Target, a DUF924 domain-containing protein from Scleractinia (possibly a single domain): MKWFLGGPQVDKEIQEKFGAIVNKAIAGDLKEWENEPKPSLALIILTDQFTRSIFKGTPKAFSGDAIARPLSRKFIEGKTHNHLEFTCSERAFIYMPLEHNEDIEDQELAVKLFAKLADDFKGTEDQERTMNFLEFAKKHKKLIEMFGRFPQRNKALGRENTQKEEQFMSNIPEGYNW

Starting minibinder, 66 residues: MKKLKELLENPQLLYKLFAKYFPNFSEFQGEMLAVVFAAILEKDEDSFTDEEVDELYEEAKKEMEK

This is the structural model for those sequences.
């Protein structure tokens, strides 16, 4: 698996260098960034990726999702913000908030978008990367199909595992260790 | 500011700079950093002085030429 979510070293560096701006982002203090495509993409990364890195293990790790999800959908709608104008990796950043949502409709959309991304970069040096993104998206969707939520988040959110979730978490299959 | 504009329009410059300063980050993580940093440079005028931006630009150009 590619390590776009870092270990403790990377998490610490993100907190030290970007902690202040991440807190502004989740507080809604960077609303003006949403008016332009590139700052909006940065805001998605701050609220979806850096928040999870800095606040790992707590409910605050997911506190940016209400900002990230609508911005992702804005890019996909393609009026003022158009995801197709972005690079392979940037498109992946745009789509990740959808696969991180505990909603089956967002999961279906995310898989469709990552499949399109893989198709767009087929035969290029990015092919393996996009196939890995797609595989990861399908695994997210599978969990929502099975449980209606991500059991990996239960501890951080103070949610009790169901019996079915407890069985799953006690012997986590390959590729679901997140 | 011509140097700031070039940094914002050429993310490759920022990527080269971040590979130097964050050697523990994967290539994918470096791409995330470049996007975020560019937005801070553009939108958060208090984060960096004009002199610091000029220094970043010159260093990024030097790294690109290697």

The site is mostly helical, with a hydrophobic core that includes target Phe18, Trp33, Ile45, Phe50 and Phe93, and charged residues such as Lys17, Glu36 and Arg129 alongside. The binder lays helix 3 across it, helped by the preceding loop. All structures and binding effects here come from computation, not experiment. Each mutant is built on the best design so far, called the template.

## Mutant 1: Asp44Gln

The Asp44Gln mutant is predicted to bind about as well as the template. Binder Asp44, in the loop after helix 3, only grazes target Ile21 and Lys24, and glutamine finds no lasting partner. Binder Phe28 picks up target Trp3, without evident benefit. The template stays.

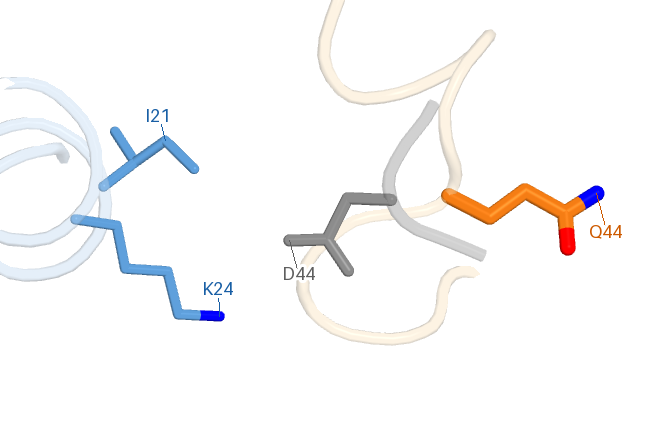
Asp44Gln, with the old side chain in gray, the new one in orange, and target Ile21 and Lys24 in blue. These views use one predicted model apiece and draw its polar contacts as dashes; the discussion ignores those that don't recur across predictions.

## Mutant 2: Leu33Ala

With Leu33Ala, computed binding holds steady. Both side chains reach target Phe18 from helix 3, so leucine's bulk appears dispensable. Binder Tyr21 gains a hydrogen bond and packing with target Lys17, and binder Phe22 meets target Phe18. The substitution is not kept.

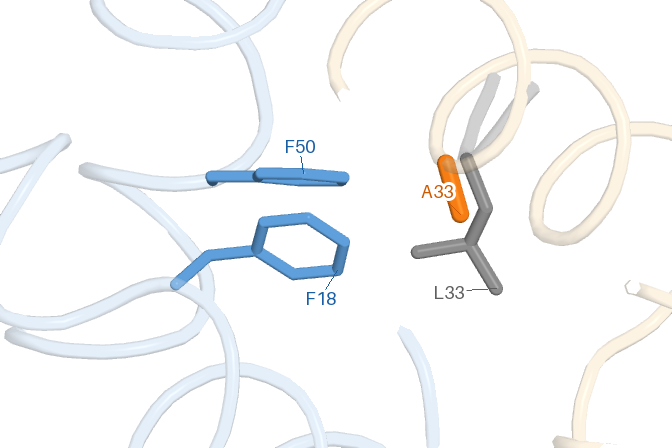
Leu33Ala beside target Phe18 and Phe50.

## Mutant 3: Val35Phe+Ala39Tyr+Glu42Ala

Carrying Val35Phe+Ala39Tyr+Glu42Ala, the binder is expected to bind far less readily. In the template, Val35 rests on target Leu41, Ala42 and Ile45, and Ala39 on target Trp33. The mutant cannot be placed reliably. Two new rings may overcrowd this face of helix 3, outweighing any relief from removing binder Glu42's charge near target Glu36.

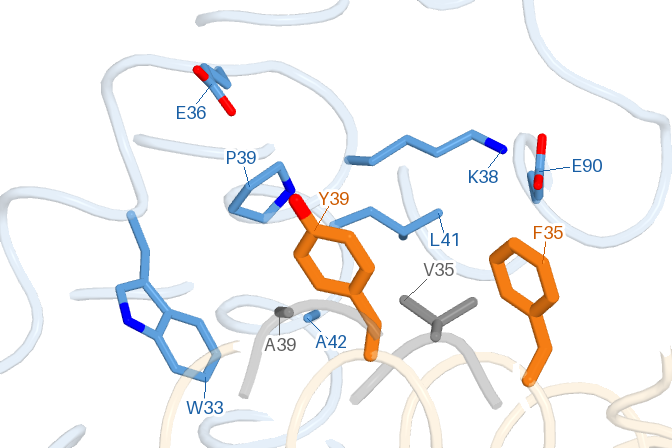
Val35Phe and Ala39Tyr among target Trp33, Lys38, Pro39, Leu41 and Ala42.

## Mutant 4: Phe28Met

Next to the template, Phe28Met binds about equally well in the model. Binder Phe28, on helix 3, contacts target Phe4, Ser89, Phe93, Met96 and Phe133; methionine keeps only Phe93 and Phe133. The binder shifts, and its loop loses packing on target Glu13, Ile14 and Lys17. The contacts do not explain why this costs so little. Phe28 stays.

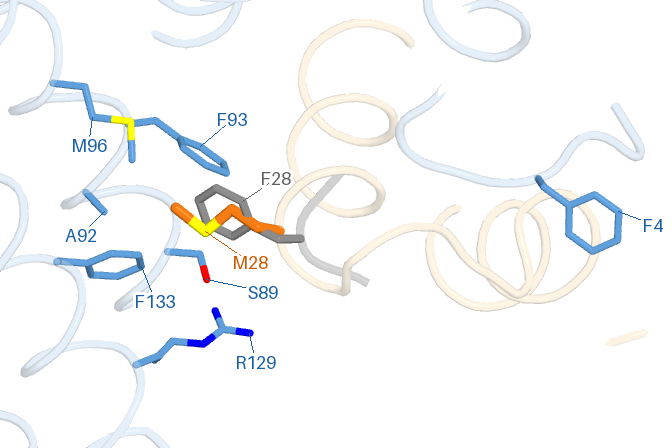
Phe28Met with target Phe4, Ser89, Phe93, Met96 and Phe133.

## Mutant 5: Phe22Tyr+Val35Ile+Lys43Met

For Phe22Tyr+Val35Ile+Lys43Met, the computed verdict is an improved binder, and it becomes the template. Binder Ile35 keeps valine's partners and, one carbon larger, also reaches target Phe93. Binder Met43 gives up lysine's salt bridge to target Glu36 but retains target Trp33 and Pro39 and adds Glu32. Binder residue 22 moves from target Lys17 to Phe4, and binder Glu42 no longer sits close to target Glu36. Fuller hydrophobic packing and less repulsion are plausible causes, though no substitution is isolated.

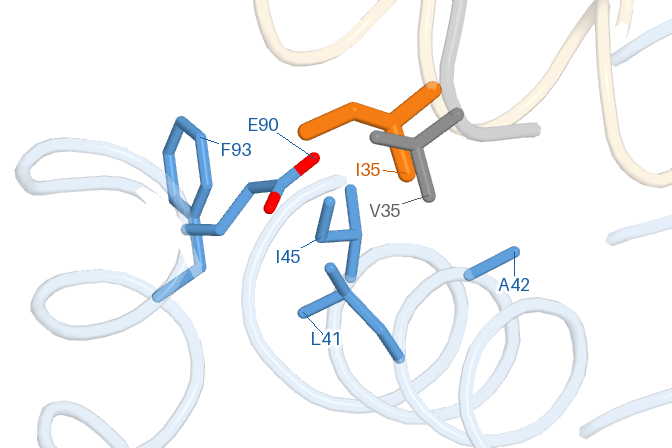
Val35Ile with target Leu41, Ala42, Ile45, Glu90 and Phe93.

## Mutant 6: Met32Trp

The model suggests that Met32Trp lowers affinity. Binder Met32, on helix 3, lies against target Ile45, Gln49, Phe50 and Phe93. Tryptophan keeps the hydrophobic partners but loses Gln49. A flexible chain probably fits here better than a broad, rigid ring, and methionine stays.

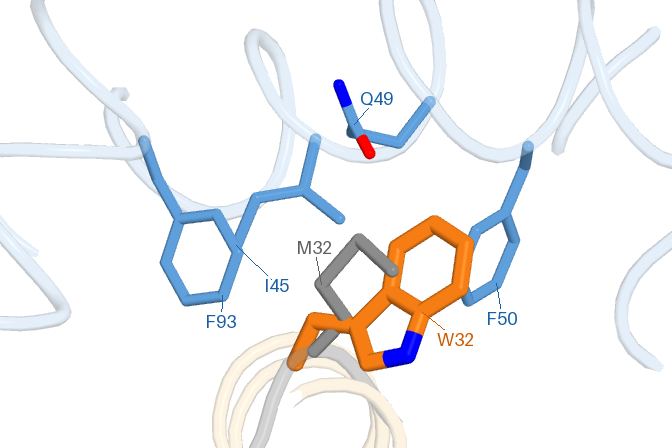
Met32Trp among target Ile45, Gln49, Phe50 and Phe93.

## Mutant 7: Leu33Ala

On the current template, Leu33Ala is predicted to bind much better, and it is carried forward. Binder Leu33 touches target Phe18 and Phe50, while alanine keeps only Phe18. Elsewhere, the binder's own Phe18 meets target Phe18, its Tyr22 meets target Lys17, and its Phe25 regains target Ile14. The smaller side chain may let these neighbors settle. The same substitution is neutral in mutant 2, so its value appears to depend on the surrounding sequence.

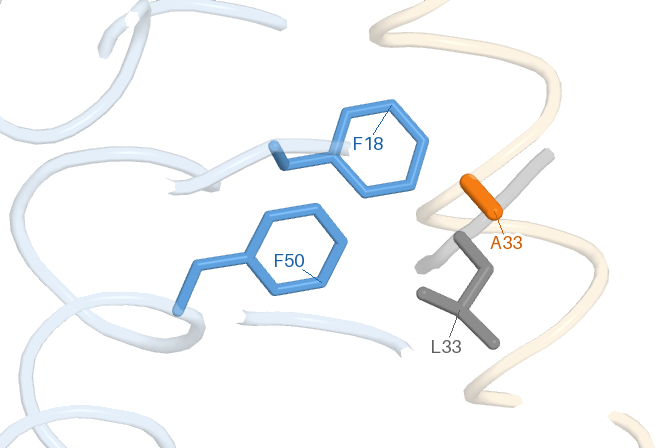
Leu33Ala with target Phe18 and Phe50.

## Mutant 8: Tyr22Trp+Glu27Asp+Ala39Val

With Tyr22Trp+Glu27Asp+Ala39Val, computed binding deteriorates sharply. Binder residue 22 leaves target Glu13 and Lys17 for Trp3 and Phe4, hydrogen bonding to the Trp3 backbone. On helix 3, the shorter Asp27 loses the salt bridge to target Arg129, while Val39 adds target Lys38, Pro39 and Ala42 to Trp33. The two Phe18 residues also separate. The added contacts apparently fail to repay these losses.

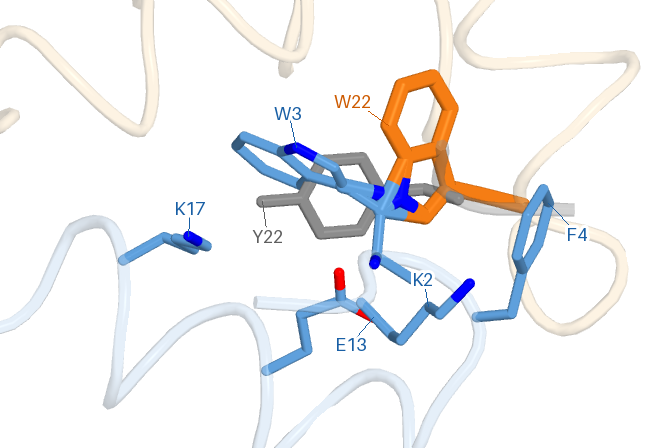
Tyr22Trp with target Trp3, Phe4, Glu13 and Lys17.

## Mutant 9: Tyr22Lys+Glu27Ser+Ala33Gly

Given Tyr22Lys+Glu27Ser+Ala33Gly, the binder is expected to engage the target much less readily. Its Lys22 loses tyrosine's packing on target Glu13 and Lys17, its Ser27 cannot form the salt bridge to target Arg129, and its Gly33 only skims target Phe18 and Phe50. Glycine may also destabilize helix 3. Any of these could contribute.

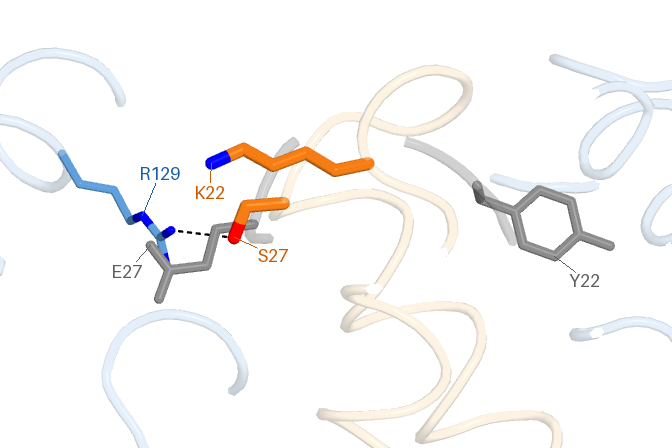
Tyr22Lys and Glu27Ser with target Arg129, the old binder superimposed on the new pose.

## Mutant 10: Phe28Met+Met32Gln+Glu42Lys

Compared with the template, Phe28Met+Met32Gln+Glu42Lys binds far worse in the model, and no trustworthy arrangement emerges. In the template, Phe28 and Met32 share target Phe93, while Glu42 just brushes target Pro39. Putting polar glutamine among target Ile45, Phe50 and Phe93 is a likely cost, but Phe28Met was neutral only on an earlier template, and Glu42Lys is not tested alone.

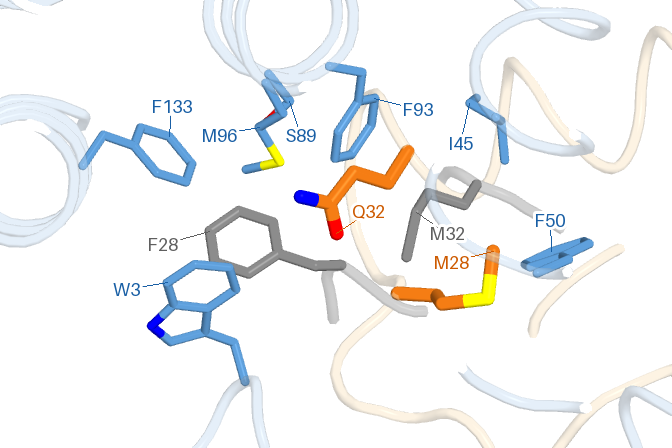
Met32Gln and Phe28Met near target Trp3, Ile45, Phe50, Phe93 and Phe133, the mutant overlaid on the template's pose.

## Mutant 11: Leu8Tyr+Gln29Ile+Glu31Leu

For Leu8Tyr+Gln29Ile+Glu31Leu, the predicted verdict is a severely impaired binder. On helix 3, Leu31 still packs against target Phe93 but loses glutamate's hydrogen bond to target Ser89 and salt bridge to Arg129. Binder Ile29 firms up a faint contact with target Val10, and Tyr8 on helix 1 loses one with target Lys38. The lost polar bonds are conspicuous, but this mutant cannot establish them as the cause.

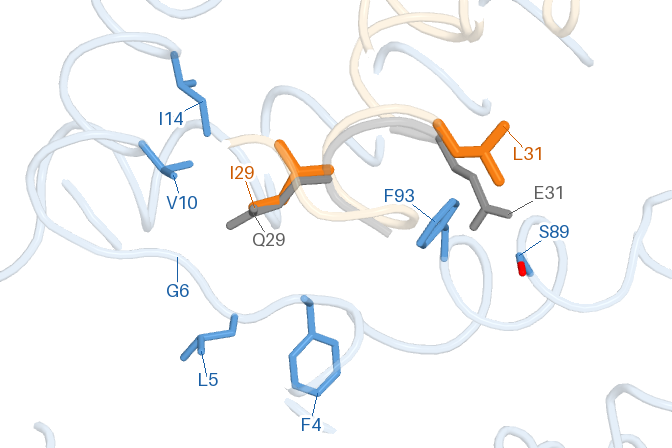
Glu31Leu and Gln29Ile with target Phe4, Val10, Ile14, Ser89 and Phe93.

## Mutant 12: Asn24Ser+Ile40Leu+Met64Tyr

The model suggests that Asn24Ser+Ile40Leu+Met64Tyr leaves affinity far lower. Binder Ser24, in the loop, gains a hydrogen bond to target Glu13, and position 64 on helix 4 has no stable partner either way. On helix 3, Leu40 keeps target Ile21 and Trp33 but loses target Phe18, as does binder Phe18. Uncovering that target ring may account for some of the drop.

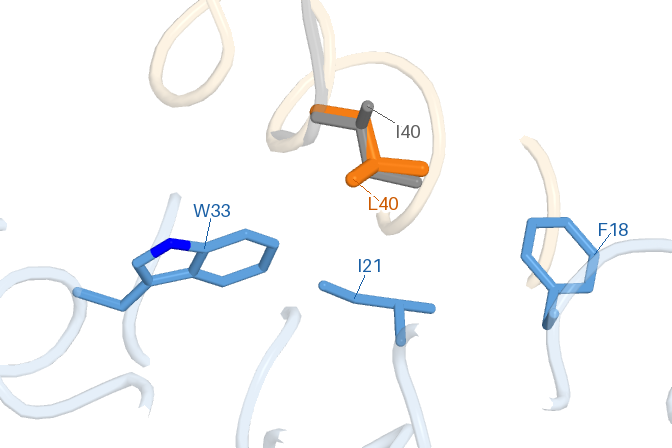
Ile40Leu beside target Phe18, Ile21 and Trp33.

## Mutant 13: Asn24Trp+Ile35Tyr+Met43Asn

The Asn24Trp+Ile35Tyr+Met43Asn mutant is predicted to bind much worse. Binder Tyr35 loses target Phe93 and extends to the charged Lys38 and Glu90. Binder Asn43 loses target Glu32, while Trp24 settles on target Gln9 and Val10. The whole binder moves, and its Phe25 leaves target Ile14. Together with mutant 3, this suggests that rings are too large at binder position 35.

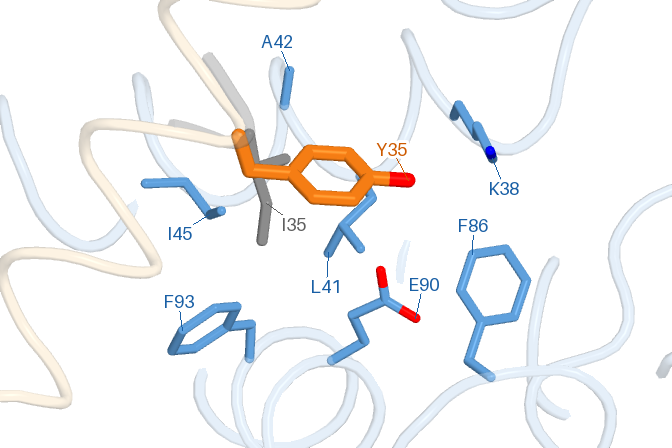
Ile35Tyr among target Lys38, Leu41, Ala42, Ile45, Glu90 and Phe93.

## Mutant 14: Ser26Asp+Glu31Gln+Met43Asn

With Ser26Asp+Glu31Gln+Met43Asn, modelled binding falls steeply. In the binder loop, Asp26 loses serine's light touch on target Lys2 and Trp3. Binder Gln31 keeps target Ser89 and Phe93 but not the Arg129 salt bridge. Binder Asn43 retains only target Trp33, so a short polar side chain may cover this patch poorly. The separate costs are unresolved.

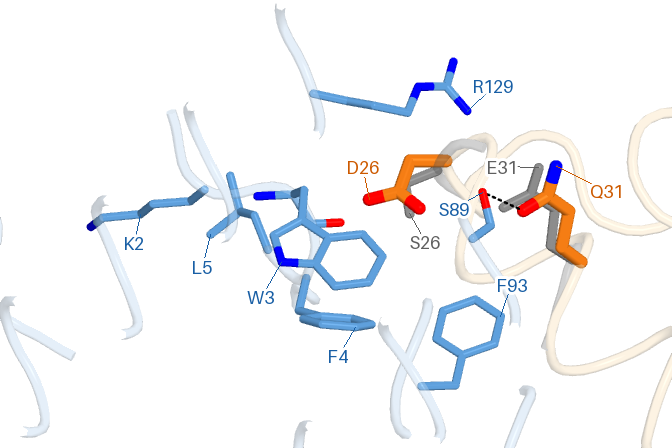
Glu31Gln and Ser26Asp with target Lys2, Trp3, Ser89, Phe93 and Arg129.

## Mutant 15: Glu31Leu+Phe37Glu+Asp44Gln

Carrying Glu31Leu+Phe37Glu+Asp44Gln, the binder is expected to bind more readily, and it becomes the template. Its Leu31 again keeps target Phe93 without the polar bonds. Glu37 on helix 3 packs against target Phe18, which phenylalanine hardly reached, and binder Gln44 now meets target Trp33.

Helix 2 also engages, with Pro11 against target Lys38 and Gln12 hydrogen bonded to target Glu90. Binder Tyr22 leaves target Glu13 and replaces binder Phe18 on target Phe18. Glu31Leu is part of a large loss in mutant 11, and Asp44Gln alone is neutral on the starting design, so the gain can only be assigned to the combination.

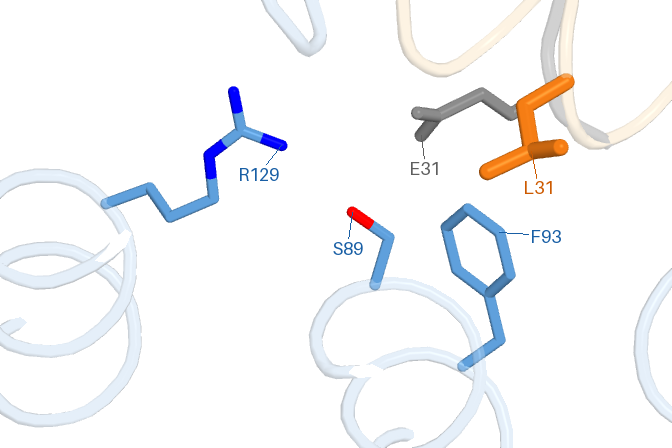
Glu31Leu with target Ser89, Phe93 and Arg129.

## Mutant 16: Pro11Gly+Lys20Gly+Ile40Leu

Next to the template, Pro11Gly+Lys20Gly+Ile40Leu is computed to bind worse. Binder Gly11 nearly loses target Lys38, and position 20 has no lasting partner before or after. Binder Leu40 trades target Phe18 for Ile21 and Trp33, while binder Gln44 leaves Trp33 and binder Glu42 gains target Pro39. Two glycines may loosen helix 2, adding to any cost of leaving target Phe18.

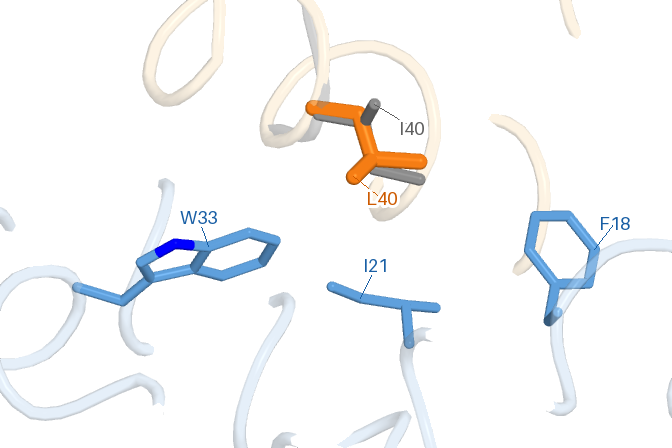
Ile40Leu with target Phe18, Ile21 and Trp33.

## Mutant 17: Asn24Lys+Ile40Leu+Ser47Leu

For Asn24Lys+Ile40Leu+Ser47Leu, the computed verdict is a greatly impaired binder. In the template, Asn24 skims target Val10 and Glu13, Ile40 rests on target Phe18, and loop residue Ser47 has no regular partner. The mutant's placement is too uncertain to explain the drop. Every mutant containing Ile40Leu fares worse, though none tests it alone.

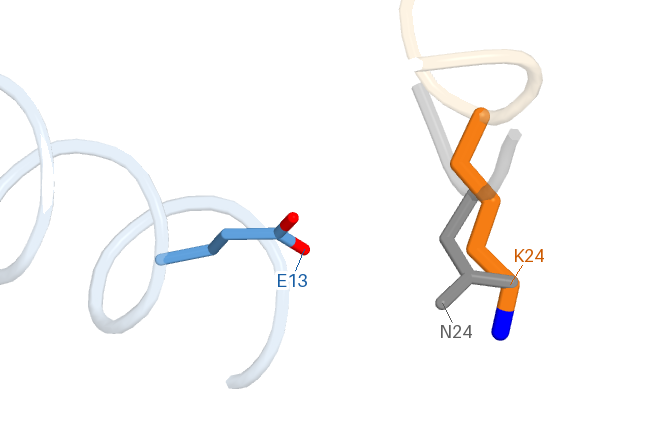
Asn24Lys near target Glu13, the mutant overlaid on the template's pose.

## Final design

The best design is mutant 15, predicted to bind far better than the start, with a confidently modelled interface. It carries Phe22Tyr+Glu31Leu+Leu33Ala+Val35Ile+Phe37Glu+Lys43Met+Asp44Gln.

Final sequence: MKKLKELLENPQLLYKLFAKYYPNFSEFQGLMAAIVEAAILEMQEDSFTDEEVDELYEEAKKEMEK

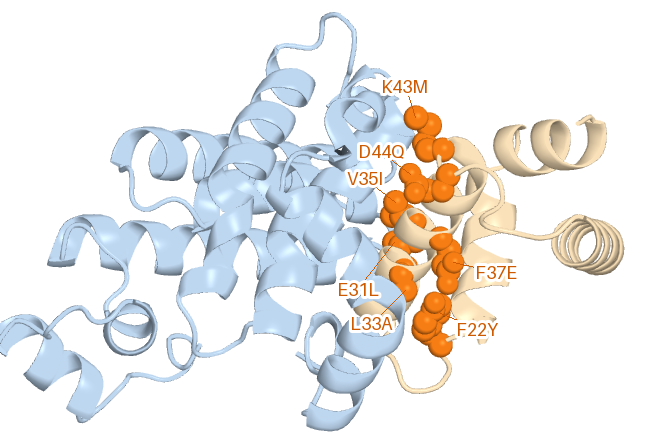
The final complex, with the target in pale blue, the binder in pale orange, and side chains that differ from the start as orange spheres.

## What the target wants

The predictions favor a helix with a closely fitted hydrophobic face. Binder Phe28 sits among target Trp3, Phe4, Phe93 and Phe133, although methionine is tolerated there in the starting design. Flexible Met32 and branched Ile35 and Val36 cover the patch around target Ile45. Binder Ala33 and Ile40 lie on target Phe18, while small Ala39 and long, nonpolar Met43 cover target Trp33.

Around this core, the favored design places Tyr22 and Phe25 along target residues 10 to 18, pairs Glu27 with target Arg129, and bonds Gln12 to target Glu90. Binder position 31 can do without its salt bridge in a suitable background.

The predictions disfavor tryptophan at binder position 32. On the weaker evidence of combined substitutions, they also disfavor rings at 35, larger residues at 39, glutamine at 32, asparagine at 43, shorter side chains at 27, leucine at 40 and glycine in the helices. A neutral substitution can merit another test once its neighbors change.